User: What is the target here, and where on it does the binder sit? These are the two starting sequences, the binder being a nanobody whose residues are numbered straight along the chain.
Target: MSSGGTEDGMSQEGITPFLRVLRLILHSFLRQRMAWPGQRPEDMDIAFDIEAMAGTVGLSTGDMAAALDQLTGGGLIFWQNGVLRVMDPDGLVDAARVDPAQLSDWLSN
Starting binder: EVQLVESGGGLVQTGDSLRLSCAASGSISSLAIMAWFRQAPGKQRELVARVLSSGSTKYADFAKVRFTISRDTAKQTVYLQMSSLRPEDTAVYYCAVSENGRNYWGQGTQVTVSS

Predicted starting complex, target first:
Amino acid sequence: MSSGGTEDGMSQEGITPFLRVLRLILHSFLRQRMAWPGQRPEDMDIAFDIEAMAGTVGLSTGDMAAALDQLTGGGLIFWQNGVLRVMDPDGLVDAARVDPAQLSDWLSN
Amino acid sequence: EVQLVESGGGLVQTGDSLRLSCAASGSISSLAIMAWFRQAPGKQRELVARVLSSGSTKYADFAKVRFTISRDTAKQTVYLQMSSLRPEDTAVYYCAVSENGRNYWGQGTQVTVSS
Repeated sequence: MSSGGTEDGMSQEGITPFLRVLRLILHSFLRQRMAWPGQRPEDMDIAFDIEAMAGTVGLSTGDMAAALDQLTGGGLIFWQNGVLRVMDPDGLVDAARVDPAQLSDWLSN
Repeated sequence: EVQLVESGGGLVQTGDSLRLSCAASGSISSLAIMAWFRQAPGKQRELVARVLSSGSTKYADFAKVRFTISRDTAKQTVYLQMSSLRPEDTAVYYCAVSENGRNYWGQGTQVTVSS
């Protein structure tokens, strides 16, 4: 029954909804890279259902769309028609402020 | 629960054509990306082709001329039409589906091309 529980290190204290969006994108990107090897980061398309993902981070679909537009405008991602690409992986890691222990856990899961 | 079932593999001769199919049981997102990978003995699994929900395709260099990926979204099925097969195409071919950071793999179907 449990769908996998709360992600470790994704505590809600002091974490804005925007930071949660960044971390969700980073997590999705890293899992896709491990699962579908041999593609450059900027060529890897991630299917991103905005309604489902907005629910995960506690945002309306409209607020999620606005966050994705901001990230696109900042050059971190490309987002269009349900397809997301990470355009600046190093920038995304920096912006998401993910410590090494959390990153290791995501890659193990 | 999503399961992927490949079919259409087998033993064929050089120059033959073969059509692989993969159907998803269980519901997948209409936005899901569907793909074929292959793995020859002693080699790493490699992307053959992938198709987006829009129908947009991307192919590995070795596949661009001889293989065609397509999908039927209503049937949740992806196809790989392979033409002019060569012995070096011998591999286990795997179906893959990716959505919202989740990845599903089939068990694979063997394609063997004899000279």

Reply: The target is an HTH crp-type domain-containing protein from Sphingomonadales, of a family whose helix-turn-helix domains typically bind DNA. The site centers on the target's W36, with Q32 and A35 beside it, the loop from M44 to D49 next to it, and V83 and R85 on nearby strands. It mixes a large aromatic surface with acidic residues, D45 and D49. In the starting model, the binder's I33, A35, F37, A96 and W105 all pack against the target's W36, while R50 forms a salt bridge with the target's D45. The structures are predicted, and every verdict on binding is computed from them, not measured.

User: The first trial is a single edit in CDR3, S to H at position 98. How does it fare against the start?

Reply: It is predicted to bind better, so H98 is carried forward. S98 hydrogen-bonds to the target's Q32 and packs on its W36. H98 keeps both contacts, then adds packing on I46 and A47 and a hydrogen bond to the backbone of A47. Some contacts elsewhere are lost, including the K58 hydrogen bond to the backbone of D43. A likely reason for the gain is that histidine is both larger and polar, so it can pack and hydrogen-bond at once.

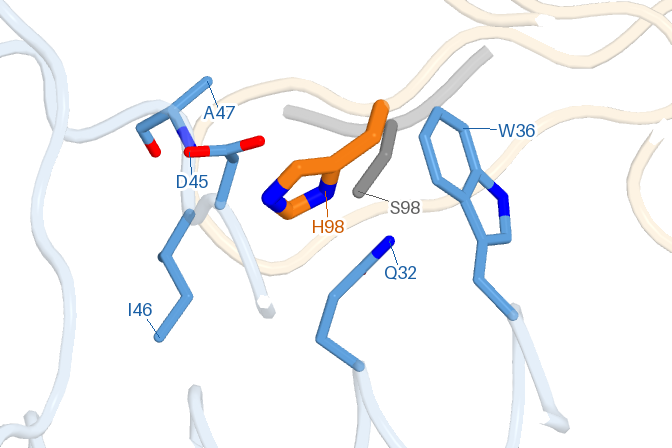
Binder edit S98H, with the old side chain in gray, the new one in orange and the target's Q32, W36, D45, I46 and A47 in blue. Dashes in these pictures mark polar contacts in a single prediction; the discussion ignores those that don't recur across predictions.

User: Next come three edits together on the best design so far: L to K at position 31 in CDR1, K to F at 58 in CDR2, and N to G at 100 in CDR3.

Reply: The calculation strongly disfavors this trial, and none of it is kept. Before the edits, L31 packs on the target's D49 and G82, K58 hydrogen-bonds to Q39, and N100 bonds to A47 and D49 while packing on D49 and M53. The model finds no reliable placement for the variant, so its new contacts can't be read. Glycine has no side chain to replace what N100 offers, which may contribute, but the three edits can't be separated.

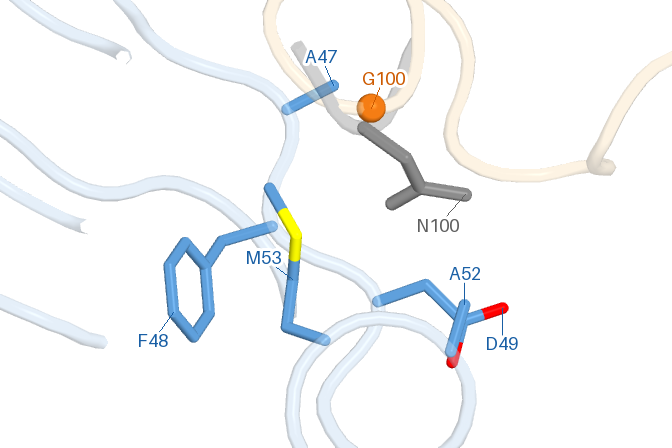
Binder edit N100G, laid onto the earlier design's pose, near the target's A47, F48, D49, A52 and M53.

User: What about R to K at position 50 in CDR2, made alone?

Reply: It is predicted to bind worse, so R50 stays. This is a puzzle, because K50 keeps the salt bridge with the target's D45 and adds hydrogen bonds to Q39 and to the backbone of D43. One drawback is that the binder's K58 now lies near the target's R85, which has the same charge. R50 was itself close to R85, though, so the contacts don't really explain the result.

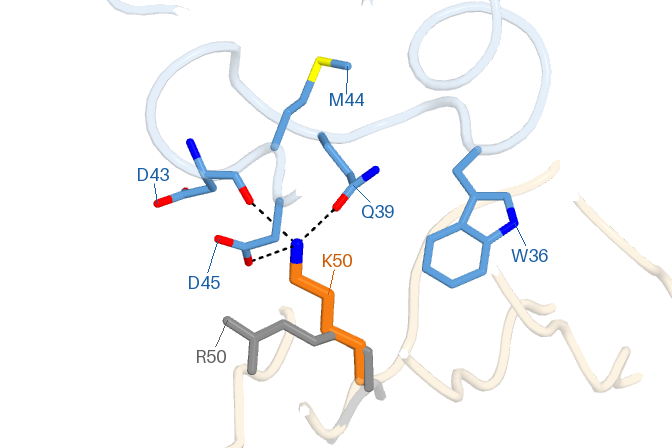
Binder edit R50K, near the target's W36, Q39, D43, M44 and D45.

User: Then three neighbors in CDR3 change together: H to S at 98, E to S at 99, and N to D at 100.

Reply: This trial is predicted to destabilize the complex, and the best design so far stands. S98 still reaches the target's Q32 and W36 but gives up H98's contacts with I46 and A47. S99, like E99, only grazes A47. D100 keeps its hydrogen bonds to A47 and D49, yet its negative charge now lies close to that of D49. The lost histidine contacts and the new repulsion both fit a weaker prediction, though the trial can't weigh one against the other.

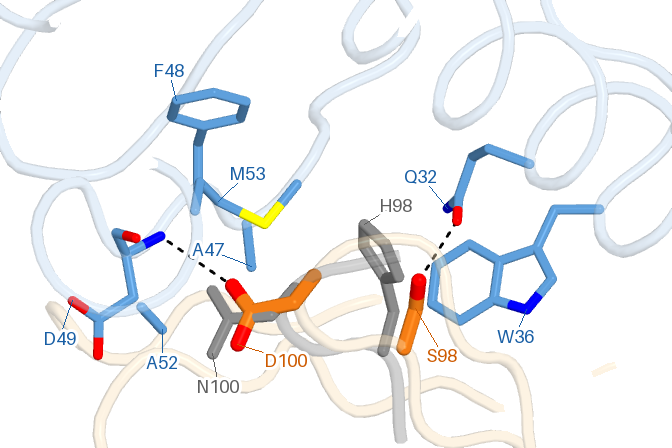
Binder edits H98S and N100D, near the target's Q32, W36, A47, F48, D49, A52 and M53.

User: The next trial joins S to Y at 29 and L to R at 31, both in CDR1, with N to T at 100.

Reply: It is predicted to bind far worse and is dropped. S29 makes only slight contact with the target's D49, so little is at stake there. L31 and N100 do more: the first packs on D49 and G82, the second bonds to A47 and D49. The variant's placement is too uncertain to show what replaces them. Swapping a greasy leucine for a charged arginine may cost packing, but the blame can't be divided.

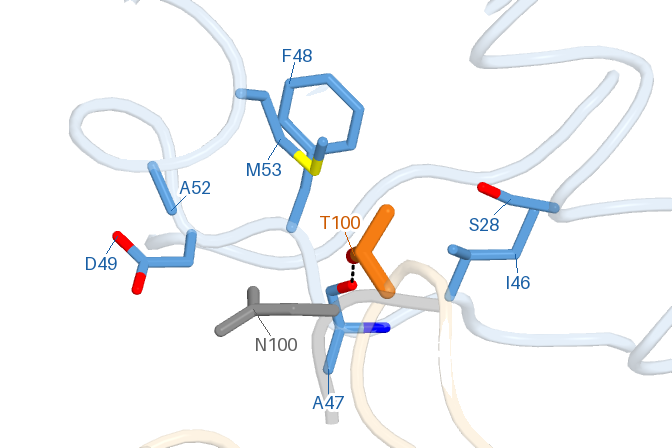
Binder edit N100T, near the target's S28, I46, A47, F48, D49, A52 and M53.

User: And H to L at 98 with N to A at 100?

Reply: The calculation disfavors the pair by a wide margin, so H98 and N100 remain. Together they supply hydrogen bonds to the target's Q32, A47 and D49. Leucine and alanine have nonpolar side chains that can't replace the side-chain bonds, which is a plausible cause. No trustworthy pose emerges to confirm it.

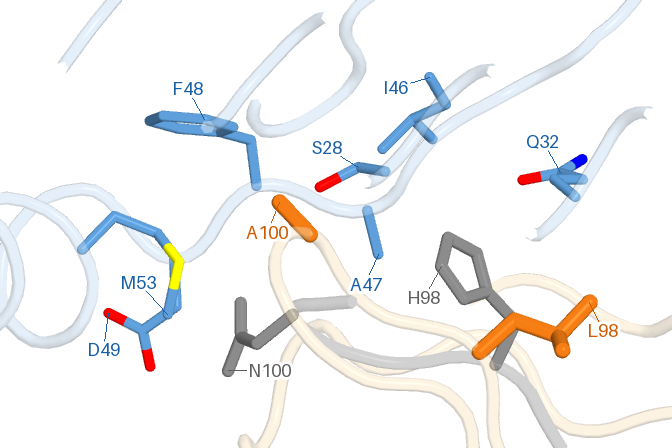
Binder edits H98L and N100A, near the target's S28, Q32, I46, A47, F48, D49 and M53.

User: Now S to R at 29 and I to S at 33 in CDR1, with E to Q at 99 in CDR3.

Reply: This trial is predicted to destabilize the complex severely, and it goes no further. I33 packs on the target's W36, D45 and A47, whereas S29 and E99 make only marginal contact. Serine is smaller and more polar than isoleucine, so lost packing at 33 is a reasonable suspicion. The variant's pose is unreliable, and the edits aren't tested apart.

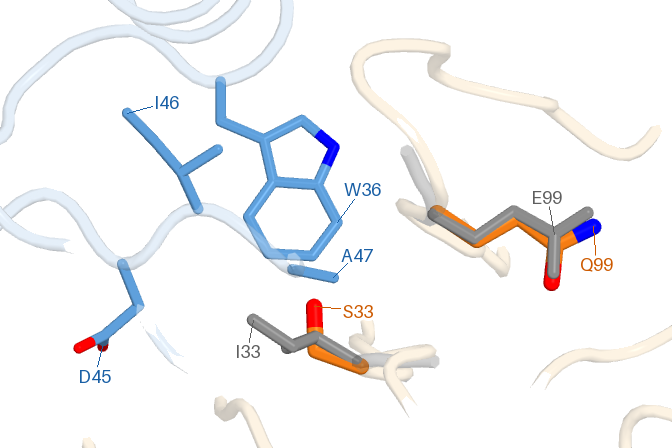
Binder edits I33S and E99Q, laid onto the earlier design's pose, near the target's W36, D45, I46 and A47.

User: Next, L to F at 31, L to S at 52 in CDR2, and G to S at 101 in CDR3.

Reply: It is predicted to bind worse, so all three original residues stay. F31 still packs on the target's D49 and G82 and adds N81, and S101 gains contact with S28. Against that, S52 only skims D45, where L52 packs, and N100 no longer packs on D49. The small, polar serine at 52 may cost more than the new contacts return, but that remains an inference from a mixed trial.

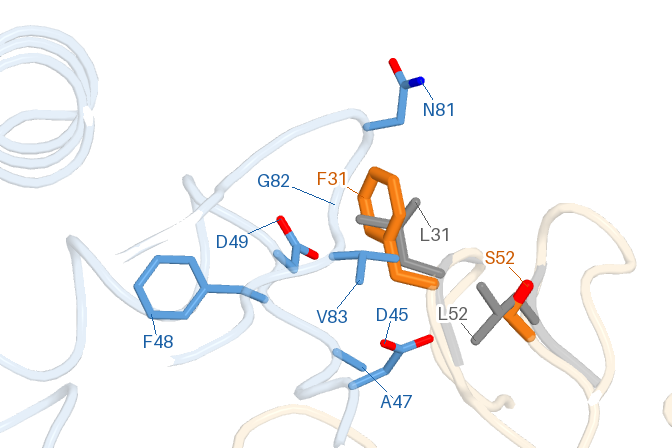
Binder edits L31F and L52S, near the target's D45, A47, F48, D49, N81, G82 and V83.

User: How about I to L at 33, H to F at 98 and G to S at 101?

Reply: The prediction is far worse, and the best design so far is unchanged. H98 both packs and hydrogen-bonds, notably to the target's Q32 and the backbone of A47. Phenylalanine is aromatic too, but its side chain can't form those hydrogen bonds, which may matter here. I33 also loses its original shape against W36, D45 and A47, and the model offers no dependable pose for the variant.

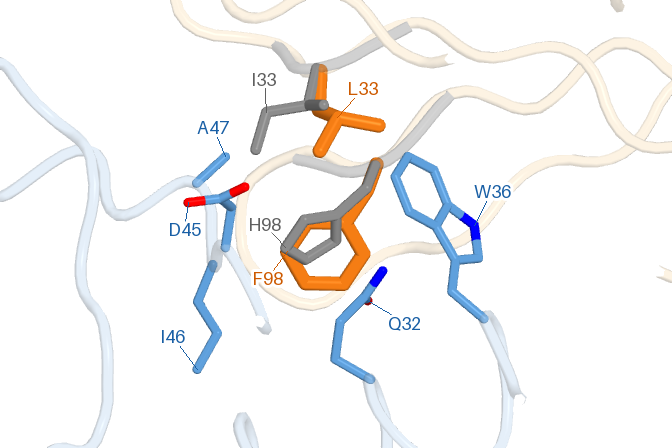
Binder edits I33L and H98F, laid onto the earlier design's pose, near the target's Q32, W36, D45, I46 and A47.

User: I to L at 33 returns, this time with A to P at 96 in CDR3.

Reply: Again the complex is predicted to be much less stable, and neither edit is kept. I33 and A96 both pack on the target's W36. Leucine is as greasy as isoleucine but differently branched, so shape may matter at 33. Proline also restricts the backbone at 96. With no settled pose, the two effects can't be told apart.

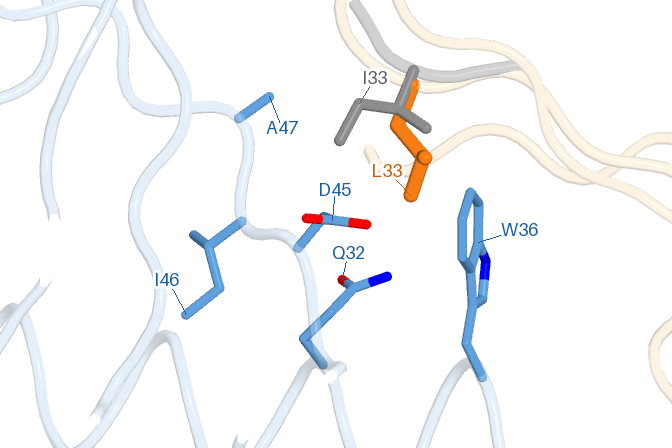
Binder edit I33L, laid onto the earlier design's pose, near the target's Q32, W36, D45, I46 and A47.

User: What happens when R to K at 50 is combined with E to S at 99?

Reply: The pair is predicted to bind better, and both edits are carried forward. K50 makes the same contacts as when tried alone: the salt bridge with the target's D45 and hydrogen bonds to Q39 and the backbone of D43. S99 still only brushes A47. Since K50 alone is predicted to be worse, the benefit depends on the combination or on S99. Removing a negative charge near an acidic site may help, but S99 by itself is untested.

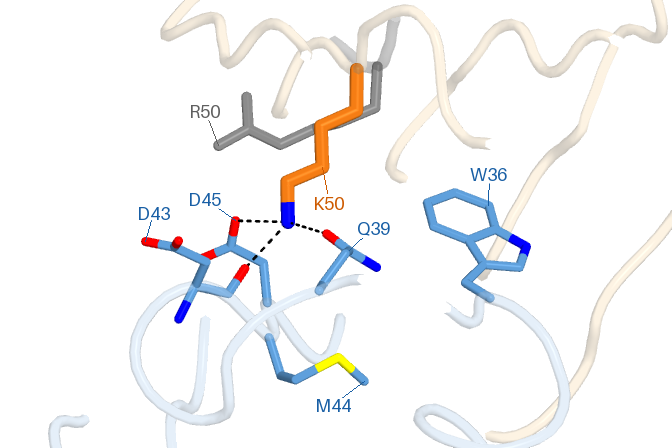
Binder edit R50K, near the target's W36, Q39, D43, M44 and D45.

User: From that design, K to L at 50 and S to D at 99?

Reply: This is predicted to bind far worse, so K50 and S99 stay. Leucine can't form K50's salt bridge with the target's D45 or its hydrogen bonds, and aspartate brings back a negative charge at 99. Either could hurt, and the uncertain pose doesn't say which does more.

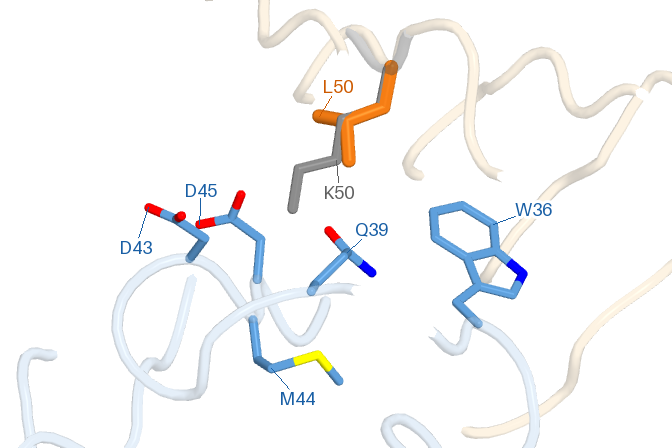
Binder edit K50L, laid onto the earlier design's pose, near the target's W36, Q39, D43, M44 and D45.

User: Then L to F at 52 and S to T at 53, both in CDR2, with S to I at 99.

Reply: The calculation heavily disfavors this trio, and it is set aside. L52 packs on the target's D45 and V83, S53 lightly meets N81, and S99 lightly meets A47. Phenylalanine is bulkier than leucine and may not fit at 52. That is tentative, as no clear pose results and three positions change.

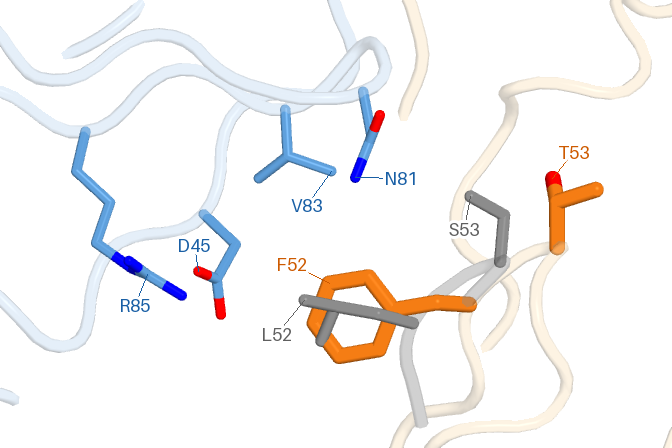
Binder edits L52F and S53T, near the target's D45, N81, V83 and R85.

User: And S to T at 53 by itself?

Reply: It is predicted to bind worse, and S53 remains. T53 loses the light contact with the target's N81, and N100, in another loop, loses its hydrogen bond to the backbone of D49. The extra methyl group may disturb a close fit. As a single edit, this result does belong to position 53.

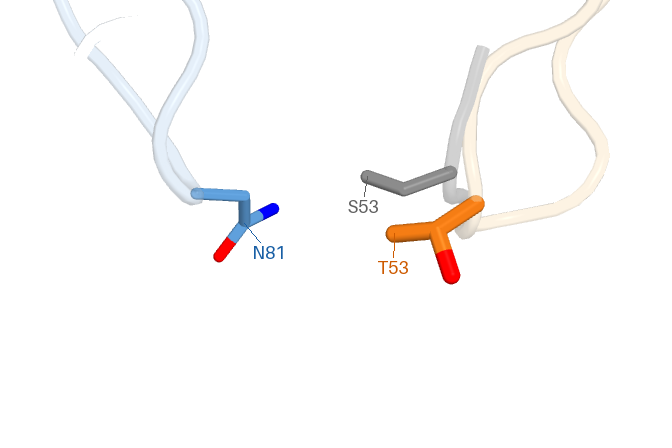
Binder edit S53T, near the target's N81.

User: Next, L to F at 31 and M to K at 34 in CDR1, with K to R at 50.

Reply: The trial is predicted to destabilize the complex badly, so nothing changes in the best design so far. L31 packs on the target's D49 and G82, M34 just reaches W36, and K50 holds D45, Q39 and the backbone of D43. Lysine puts a charge where M34 is nonpolar, a possible source of trouble. The pose is unresolved, and no edit can be singled out.

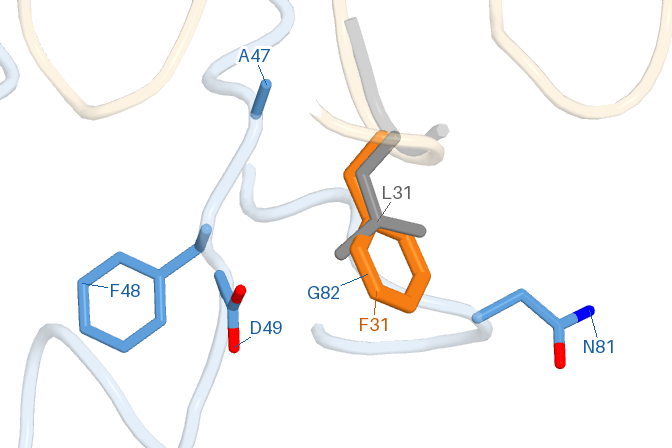
Binder edit L31F, laid onto the earlier design's pose, near the target's A47, F48, D49, N81 and G82.

User: Now S to G at 29, S to D at 54 in CDR2, and G to P at 101.

Reply: This trial is predicted to bind better, and all three edits are carried forward. Positions 29 and 54 have no lasting contact with the target before or after. P101 touches M53 as well as R31, both lightly. Nearby, N100 gives up its hydrogen bond to the backbone of D49 but gains one to S28 and packs on I46. Proline's rigidity may steady the loop, though the contacts don't show which edit helps.

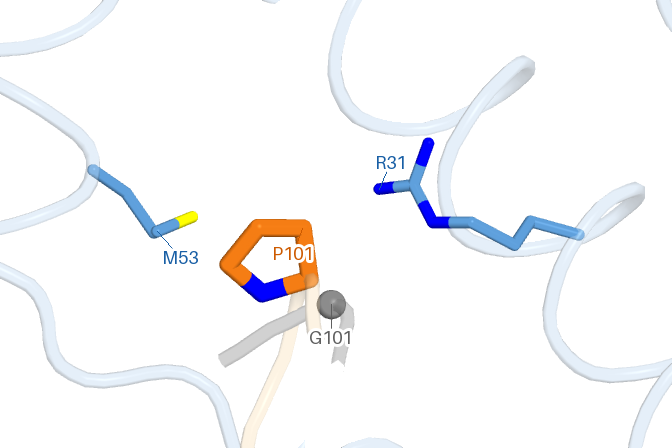
Binder edit G101P, near the target's R31 and M53.

User: What of A to F at 35 in CDR1 with P to Q at 101?

Reply: The pair is predicted to bind far worse, so A35 and P101 stay. A35 packs directly on the target's W36, and phenylalanine is much larger, so crowding is a fair guess. P101 makes only faint contacts. The model can't place the variant reliably, and the two edits aren't separated.

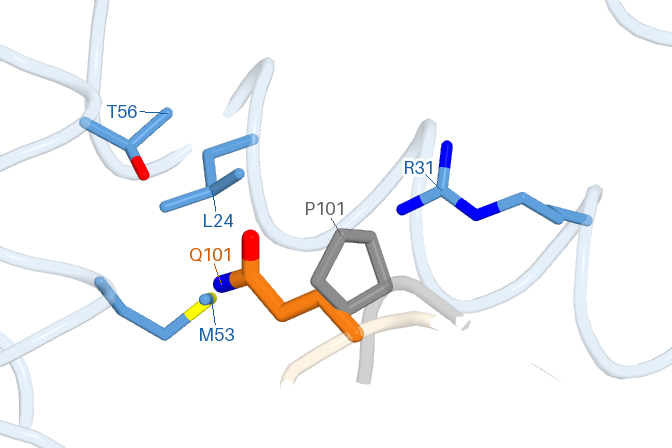
Binder edit P101Q, laid onto the earlier design's pose, near the target's L24, R31, M53 and T56.

User: And V to F at 97 in CDR3?

Reply: The calculation sees essentially no difference, so V97 is kept. Both side chains meet the target's W36 only in passing, and K50 loses some packing on W36. A position with so little contact may simply have little influence.

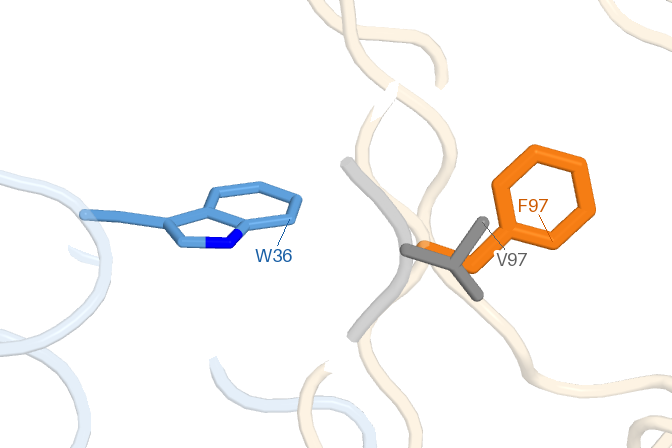
Binder edit V97F, near the target's W36.

User: Which design ends up best, and what does it contain?

Reply: The best is the design from the trial that brings in G29, D54 and P101. Relative to the start it carries S29G, R50K, S54D, S98H, E99S and G101P, and it is predicted to bind far better.
Final binder: EVQLVESGGGLVQTGDSLRLSCAASGSIGSLAIMAWFRQAPGKQRELVAKVLSDGSTKYADFAKVRFTISRDTAKQTVYLQMSSLRPEDTAVYYCAVHSNPRNYWGQGTQVTVSS

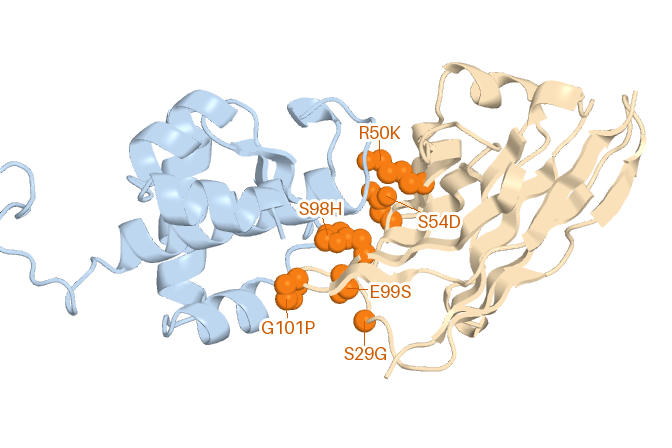
The whole final complex, with the target in pale blue, the binder in pale orange and the side chains that differ from the start as orange spheres.

User: So what does this target want from a binder?

Reply: The predictions favor a compact, mostly nonpolar surface around the target's W36, built from I33, A35, F37, A96 and W105. Small alanines suit 35 and 96, and isoleucine suits 33. Trials that replace these CDR residues all do far worse, though always alongside other edits.

Position 98 wants a side chain that packs and hydrogen-bonds. Histidine's advantage over serine is isolated; leucine and phenylalanine fail only in combinations. Asparagine is the safest choice at 100, since trials with glycine, threonine, alanine or aspartate there all lose, again in company.

Position 50 favors a positive charge facing the target's D45. Lysine is preferred only with S99 present, since alone it is predicted to be worse than arginine. At 99, serine looks better than a negative charge, but its own effect is unproven.

Leucine suits 31 and 52, where it packs at the site's edge, and serine suits 53, where even threonine is disfavored on its own. Proline at 101 belongs to a favored combination, without proof that it is the cause. Position 97 tolerates valine or phenylalanine.

What to avoid, then, is losing polar contacts at 98 and 100, adding negative charge near D49, or putting bulk against W36 where alanine fits. These are predicted preferences, and whether any of these designs really binds is unknown.